# Nanobody substitutions against an archaeal HEPN domain-containing protein

Target, an archaeal HEPN domain-containing protein or one domain of it: MVRDVKRSDAPRYIRQAEEFIASAQDNLEKERFNAAGFEATQSMINANDALTSHFLGKRASADHREAIRLHIDVVKVLNDSDYRKSLKDALEMRSEFGYLGKQMVEKDARRLIVSSIKFIAWVKNKIS

Starting nanobody (VHH): EVQLVESGGGLVQAGGSLRLSCVASGITVSTALIAWYRQPPGNERDWVATIWGTITFYADSVKGRFTVSRDNAKNTLYLQMNSLEPEDTATYYCWDFFNNIWGQGTLVTVSS

This is the structural model for those sequences.
Amino acid sequence: MVRDVKRSDAPRYIRQAEEFIASAQDNLEKERFNAAGFEATQSMINANDALTSHFLGKRASADHREAIRLHIDVVKVLNDSDYRKSLKDALEMRSEFGYLGKQMVEKDARRLIVSSIKFIAWVKNKIS
Amino acid sequence: EVQLVESGGGLVQAGGSLRLSCVASGITVSTALIAWYRQPPGNERDWVATIWGTITFYADSVKGRFTVSRDNAKNTLYLQMNSLEPEDTATYYCWDFFNNIWGQGTLVTVSS
């Protein structure tokens, strides 16, 4: 489901992304790797919502395929670097460990956090 | 007001070493999320390394050659660059994630 939102909502989604990535780092330090990875992914979803809100006036609601599609629509408008693979990989990993009860190892949680930080940096650069 | 000021850039021969500094004010580097980026001539900024609390991350292209560290008493971050190659030539920036503040940059030129 795609929802209409205001372009002016984008800063709110960035602040939510920042809150999640801060929590992810705390959990990484405490070796709570599933929690760290989940929160890093939530951070990236919120940053993507900021991106699509800013450029399209839309965000995905409860449908990750829609989130990826909206990301692609922004990339087409910008004719720019494409972070869809980072977003796809994060969502697949979260589904995998959430659905099958897989334990995320430190390496995976660290990779998701780095990916999220880079994604957010890119979004901040585009909407600033 | 948050400010980041890079220094230590210059001309160095391939294989050489250089240490960059990023002096911060308005934030505490021990708890900040600070990243080093570089912009090669005519190209976009590329991520180099990140330090956040006790955790460090490096781009594959610099792993094993570059090290981020900090001096909390001086509120300063360092980027130690070893085994420099001509493709490391760039303007190097430090960036504060949460405040979205960039330094002015410091130019590193690696000659062959």
């Amino acid at each position: 489901m795609v929802r209409d939102v205001k372009r002016s909502d984008a800063p709110r989604y960035i602040r939510q992304a920042e809150e999640f990535i801060a929590s992810a780092q705390d959990n990484l330090e405490k070796e709570r790797f599933n929690a760290a990875g989940f929160e890093a992914t939530q951070s990236m979803i919120n940053a993507n919502d900021a991106l699509t809100s800013h450029f399209l006036g839309k965000r995905a609601s409860a449908d990750h395929r829609e989130a990826i599609r909206l990301h692609i629509d922004v990339v087409k408008v910008l004719n720019d670097s494409d972070y869809r693979k980072s977003l796809k990989d994060a969502l697949e990993m979260r589904s995998e460990f959430g659905y099958l009860g897989k334990q995320m190892v430190e390496k995976d949680a660290r990779r998701l956090i780095v990916s999220s930080i880079k994604f957010i940096a890119w979004v901040k650069n585009k909407i600033s | 007001e948050v400010q980041l000021v890079e220094s230590g850039g210059g001309l160095v021969q391939a294989g050489g070493s250089l240490r960059l500094s990023c002096v911060a004010s308005g934030i505490t580097v021990s708890t900040a999320l600070i990243a080093w980026y570089r912009q090669p001539p005519g190209n976009e900024r590329d991520w180099v390394a990140t330090i956040w609390g006790t955790i460090t991350f490096y781009a594959d292209s610099v792993k094993g050659r570059f090290t981020v560290s900090r001096d909390n008493a001086k509120n300063t971050l360092y980027l130690q660059m070893n085994s420099l190659e001509p493709e490391d030539t760039a303007t190097y920036y430090c960036w504060d994630f949460f405040n979205n503040i960039w330094g002015q940059g410091t130019l590193v030129t690696v000659s062959s």

The site lay on target helices, where Ile21, Ala22, Leu28, Ile113, Val114, Ile117, Ile120 and Ala121 provided a nonpolar surface alongside the polar Glu18, Gln25, Glu29, Arg110, Lys118 and Lys124. The nanobody met it mainly through CDR2 and CDR3, helped by Leu33 in CDR1 and Trp47 in the framework.

All structures and outcomes here were computed, and none was confirmed by experiment. Each variant was made from the template, meaning the best design up to that point, and compared with it. Numbering runs sequentially along each chain and follows no antibody scheme.

## 1. Phe57→Ile and Phe97→Trp

In the starting nanobody, Phe57 of CDR2 rested on target Arg110 and Val114. Phe97 of CDR3 covered target Ile21, Ile117 and Ile120, and its backbone hydrogen-bonded to Lys124. Predicted binding was weaker after the two substitutions, so the template was kept.

Ile57 reached only Val114, while Trp97 kept the old contacts and added target Glu18 and a hydrogen bond to the Ile117 backbone. Losing the ring at 57 may have outweighed these gains, but neither substitution was tested alone.

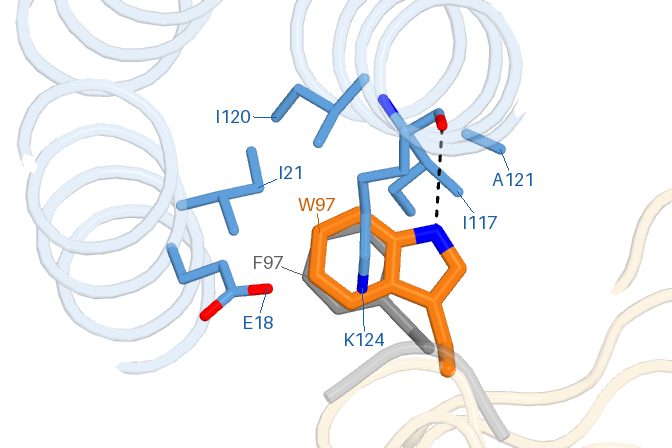
Phe97→Trp, with the old side chain in gray, the new one in orange and target residues, including Ile21, Ile117 and Ile120, in blue. These views use one predicted model apiece and draw its polar contacts as dashes; only those that persist from model to model count as bonds in the text.

## 2. Phe57→Asp and Phe98→Leu

Binder Phe57 had touched target Arg110 and Val114, and Phe98 of CDR3 had lain against target Glu18. This variant was predicted to bind far more weakly and was dropped.

It could not be placed reliably on the target. Putting a carboxylate beside nonpolar Val114 could have been costly, as could removing the ring at 98.

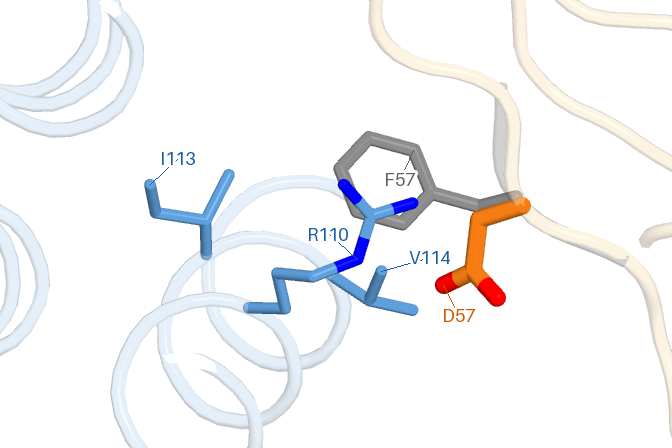
Phe57→Asp laid onto the template's pose, near target Arg110, Ile113 and Val114.

## 3. Leu33→Lys and Phe57→Tyr

Leu33 of CDR1 had sat against target Ile117, with binder Phe57 on Arg110 and Val114. Replacing both was predicted to weaken binding greatly, and the template stayed.

No dependable binding geometry emerged. Tyrosine added only a hydroxyl, whereas lysine brought a charge to a hydrophobic contact and so seemed the likelier cause.

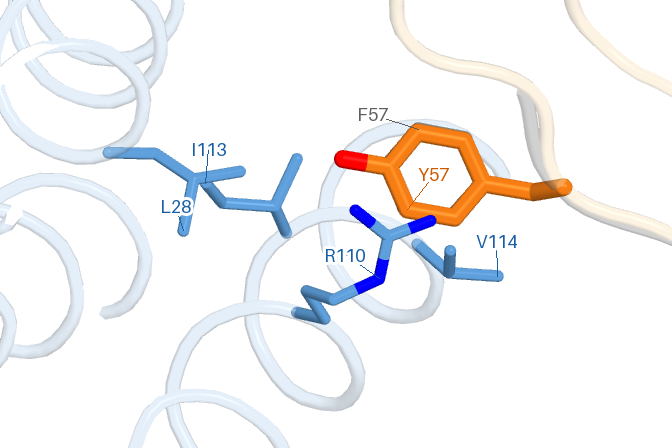
Phe57→Tyr overlaid on the template's pose, among target Leu28, Arg110, Ile113 and Val114.

## 4. Leu33→Lys

Here binder Leu33, the neighbor of target Ile117, was replaced alone. Predicted binding was much weaker, so leucine was retained.

The arrangement of the complex was uncertain. Lysine was enough to cause a large loss without Tyr57, probably because its charged tip would have had to shed water beside Ile117.

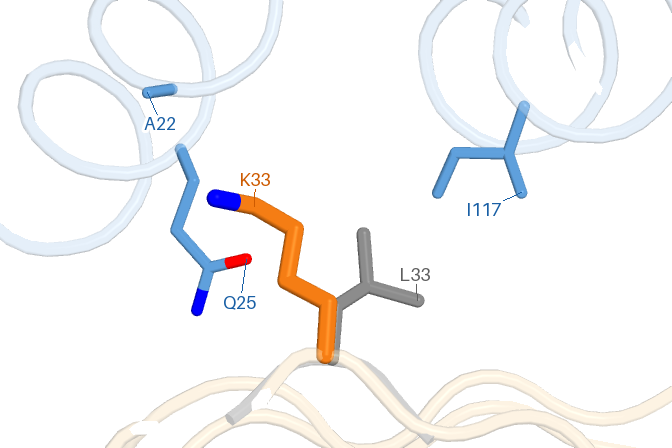
Leu33→Lys with target Ala22, Gln25 and Ile117.

## 5. Gly53→Val and Asn100→Glu

Gly53 of CDR2 had only grazed target Gln25 and Glu29, while Asn100 of CDR3 had leaned on target Lys124. The variant was predicted to bind much more weakly and was set aside.

Its contacts could not be established. Valine may have strained a loop shape that suited glycine, and any attraction between Glu100 and Lys124 did not rescue the pair.

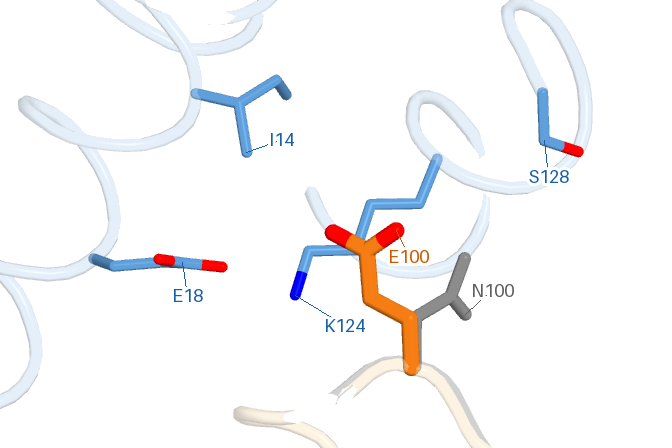
Asn100→Glu placed on the template's pose, near target Glu18 and Lys124.

## 6. Phe57→Trp

This substitution enlarged the binder ring that lay over target Arg110 and Val114. Predicted binding was stronger, and the variant became the template.

Trp57 packed against target Ile113 and Val114 and hydrogen-bonded to the backbone of Arg110, although binder Ile55 lost touch with Glu29. The indole probably suited this spot because it combined a broad nonpolar face with an NH donor that phenylalanine lacked.

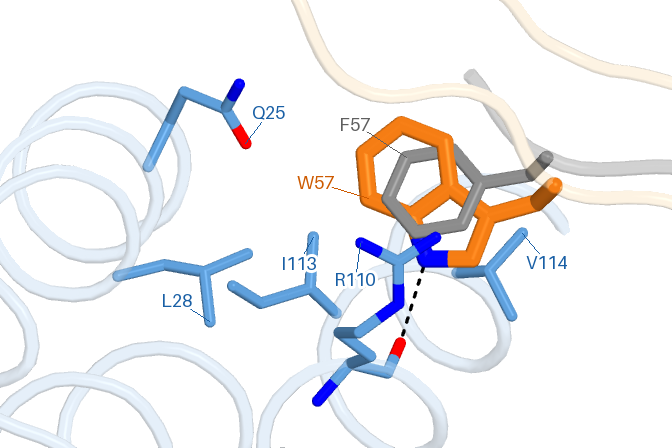
Phe57→Trp beside target Leu28, Arg110, Ile113 and Val114.

## 7. Trp52→Leu

Trp52 of CDR2 had spanned target Ile21, Ala22, Gln25 and Ile117, with a hydrogen bond from its backbone to Gln25. Leucine was predicted to weaken binding sharply and was not adopted.

The modelled complex was too uncertain to interpret. Hydrophobicity alone was apparently not enough here, and the branched side chain may have fitted poorly where a flat ring had been.

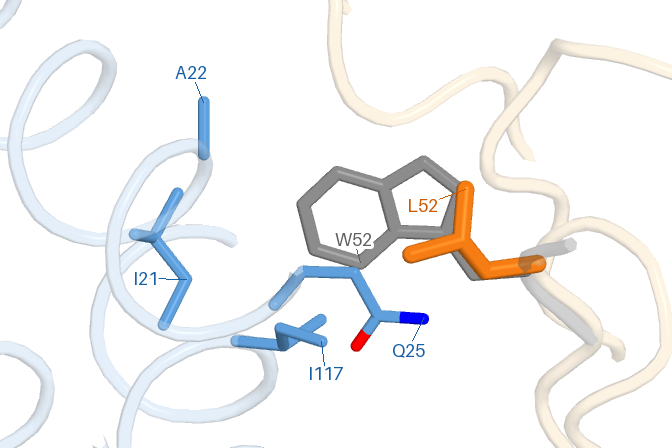
Trp52→Leu superimposed on the template's pose, with target Ile21, Ala22, Gln25 and Ile117.

## 8. Trp57→Tyr and Asn100→Tyr

Binder Trp57 had engaged target Ile113, Val114 and the Arg110 backbone, and Asn100 had touched Lys124. With two tyrosines, predicted binding was far weaker, which left the template unchanged.

Tyr57 contacted target Leu28, Arg110, Ile113 and Val114 and hydrogen-bonded to Gln25. Tyr100 met target Ala121 and Lys124 and hydrogen-bonded to Asn125. Such extensive contacts did not explain the result, though the lost bond to the Arg110 backbone may have contributed.

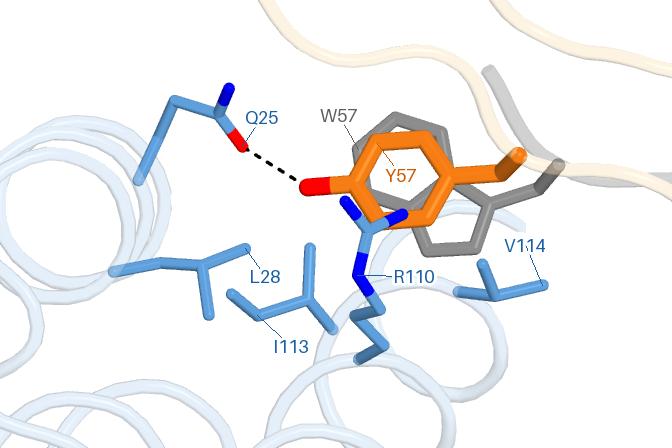
Trp57→Tyr among target Gln25, Leu28, Arg110, Ile113 and Val114.

## 9. Phe97→Asn and Asn100→Trp

Both substitutions fell in CDR3, where Phe97 had contacted target Glu18, Ile21, Ile117 and Ile120, and both residues had engaged Lys124. The variant was predicted to bind far more weakly and was discarded.

No trustworthy placement was found. A small polar amide would probably have covered the isoleucines poorly, although the added bulk at 100 could also have interfered.

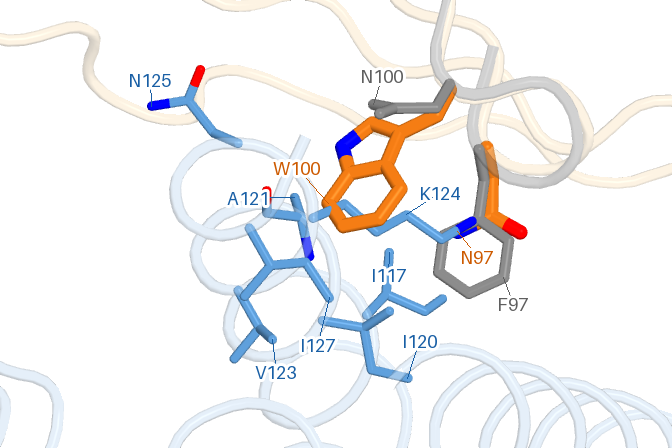
Phe97→Asn and Asn100→Trp laid onto the template's pose, near target Ile117, Ile120, Ala121 and Lys124.

## 10. Trp52→Phe and Thr56→Arg

In CDR2, Trp52 had covered target Ile21, Ala22, Gln25 and Ile117, and the Thr56 backbone had hydrogen-bonded to target Arg110. Together the substitutions were predicted to weaken binding, and neither was kept.

The nanobody shifted, bringing Phe52 against Gln25, Ile113 and Ile117 and leaving Arg56 without a consistent partner. Binder Thr54 and Ile55 picked up Arg110, while Trp47 lost target Val114. Either the smaller ring or repulsion between the arginines might have driven the movement.

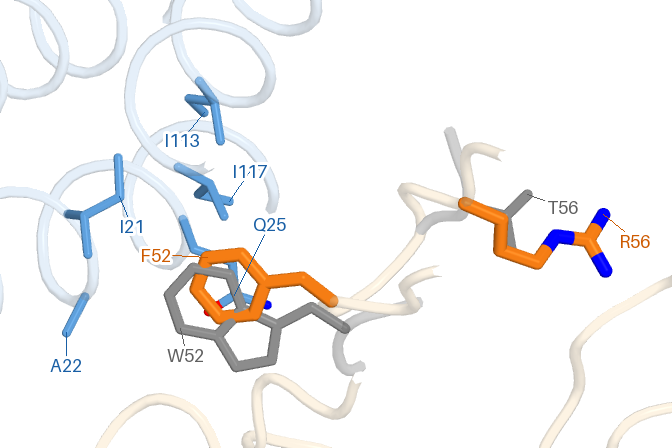
Trp52→Phe and Thr56→Arg with target Ile21, Gln25, Ile113 and Ile117.

## 11. Phe97→Arg

The ring of binder Phe97 had lain on target Glu18, Ile21, Ile117 and Ile120. Predicted binding was much weaker with arginine, so phenylalanine remained.

The variant had no well-defined position on the target. Although arginine could in principle have paired with Glu18, the surrounding isoleucines likely favored an uncharged, hydrophobic side chain.

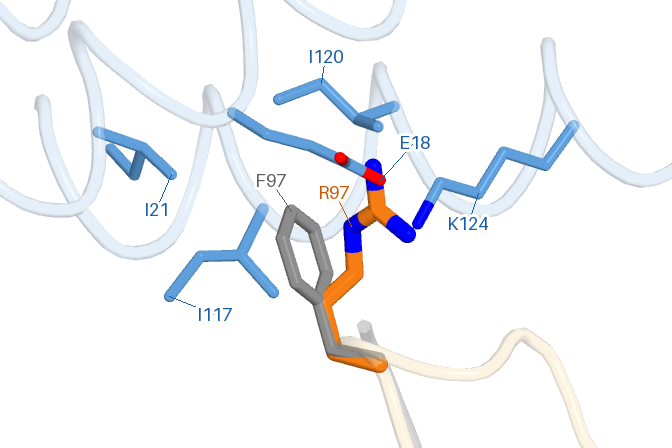
Phe97→Arg overlaid on the template's pose, among target Glu18, Ile21, Ile117 and Ile120.

## 12. Thr54→His and Asn100→Gly

Thr54 of CDR2 had brushed target Glu29, and binder Asn100 had rested against Lys124. This variant was predicted to bind more weakly and was not carried forward.

His54 stayed just as marginal, Gly100 made no lasting contact, and binder Phe97 lost target Glu18. These changes pointed toward position 100, without ruling out an effect of the histidine.

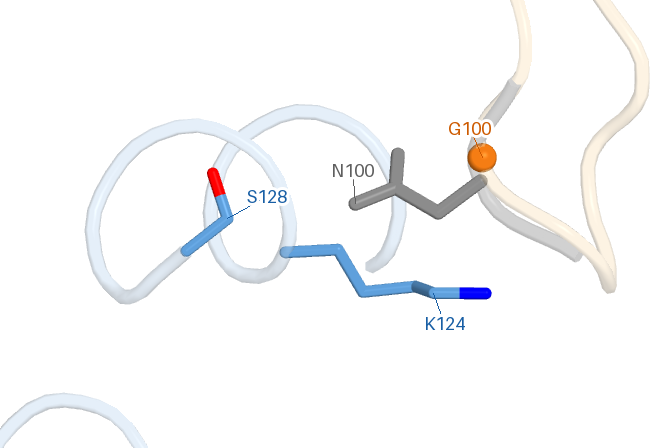
Asn100→Gly near target Lys124 and Ser128.

## 13. Phe98→Asn

Binder Phe98 had packed against target Glu18 alone. Its replacement was predicted to weaken binding greatly, and the template stood.

No reliable contacts could be assigned. The loss was larger than that modest contact suggested, so the ring may also have supported the shape of CDR3.

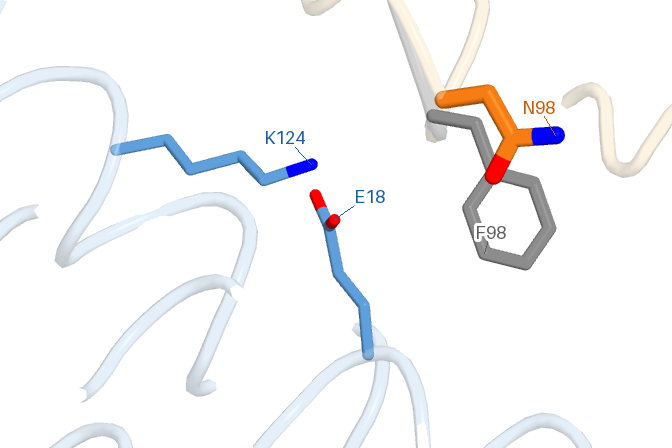
Phe98→Asn placed on the template's pose, beside target Glu18 and Lys124.

## 14. Thr54→Ser and Ile55→Ser

In CDR2, Thr54 had skimmed target Glu29 and Ile55 had lain against target Leu28. The double serine variant was predicted to bind more tightly and became the template, with Trp57 retained.

Ser54 remained at the fringe of Glu29, while Ser55 traded the Leu28 contact for a hydrogen bond to target Gln25. That bond or reduced bulk in the loop may have helped, but the two substitutions were not separated.

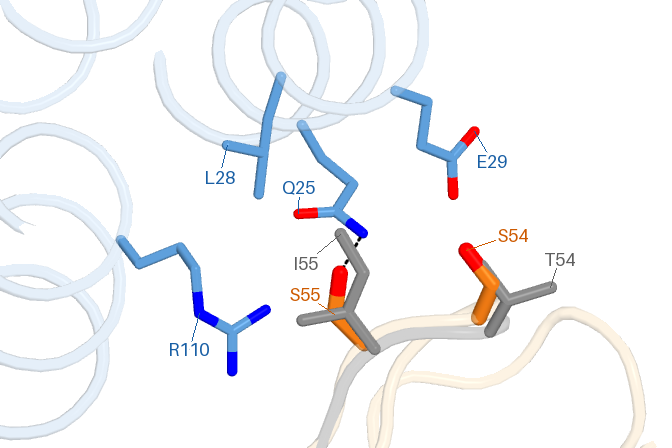
Thr54→Ser and Ile55→Ser with target Gln25, Leu28, Glu29 and Arg110.

## 15. Ser55→Gly

Binder Ser55 had hydrogen-bonded to target Gln25. Predicted binding was far weaker with glycine, so serine was kept.

Gly55 made only a glancing contact with target Arg110. The bond to Gln25 was gone, but greater flexibility in CDR2 could equally have caused the loss.

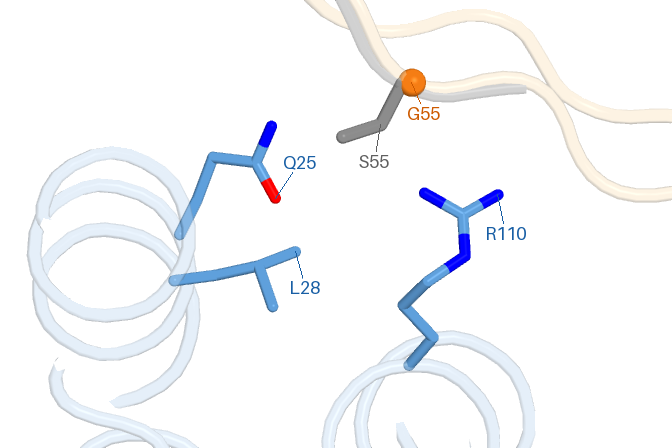
Ser55→Gly near target Gln25, Leu28 and Arg110.

## 16. Trp52→Gly and Ser54→Lys

Binder Trp52 had stretched across target Ile21, Ala22, Gln25 and Ile117, while Ser54 had scarcely reached Glu29. The pair was predicted to strengthen binding, and this variant became the template.

Gly52 made little contact, but the Lys54 backbone hydrogen-bonded to Glu29. Binder Leu33, Trp57 and Phe98 gained target Gln25, Leu28 and Ala22, respectively, and Ser55 lost its bond to Gln25, which was evidently dispensable in this setting. Removing the side chain at 52 may have let its neighbors settle closer in a way that leucine and phenylalanine had not allowed. Lysine may also have suited the acidic Glu29, so neither substitution could be credited alone.

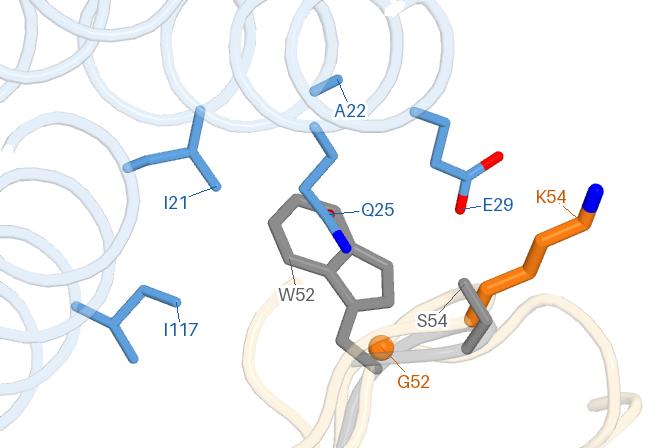
Trp52→Gly and Ser54→Lys with target Ile21, Ala22, Gln25, Glu29 and Ile117.

## The resulting design and what the target favors

The best design came from variant 16 and carried Trp52→Gly, Thr54→Lys, Ile55→Ser and Phe57→Trp. Its predicted binding was far stronger than that of the starting nanobody, and its interface was modelled with confidence.

Final nanobody: EVQLVESGGGLVQAGGSLRLSCVASGITVSTALIAWYRQPPGNERDWVATIGGKSTWYADSVKGRFTVSRDNAKNTLYLQMNSLEPEDTATYYCWDFFNNIWGQGTLVTVSS

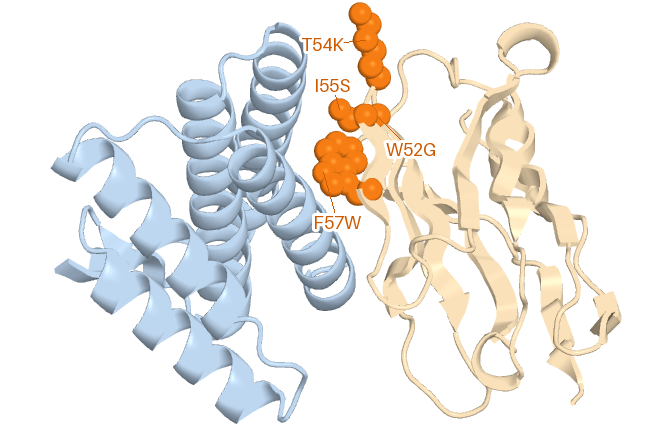
The whole final complex, with the target in pale blue, the binder in pale orange and side chains that differ from the start as orange spheres.

The predictions favored a binder that covered the target's nonpolar helical surface with Leu33, Phe97 and Phe98. Binder Trp47 and Trp95 shared that surface but were never varied. Tryptophan did best at binder position 57, where it both packed on the target's aliphatic side chains and bonded to the Arg110 backbone. Elsewhere in CDR2, the favored combination was Gly52 with Lys54 and a small, polar Ser55, with the backbones of residues 54 and 56 bonding to target Glu29 and Arg110. Binder Asn100 remained against Lys124, though its alternatives were only tried in pairs.

The predictions argued most clearly against positive charge at binder positions 33 and 97, asparagine at 98, leucine at 52 and glycine at 55. Overall, they favored keeping the hydrophobic center intact while reshaping the CDR2 loop beside it.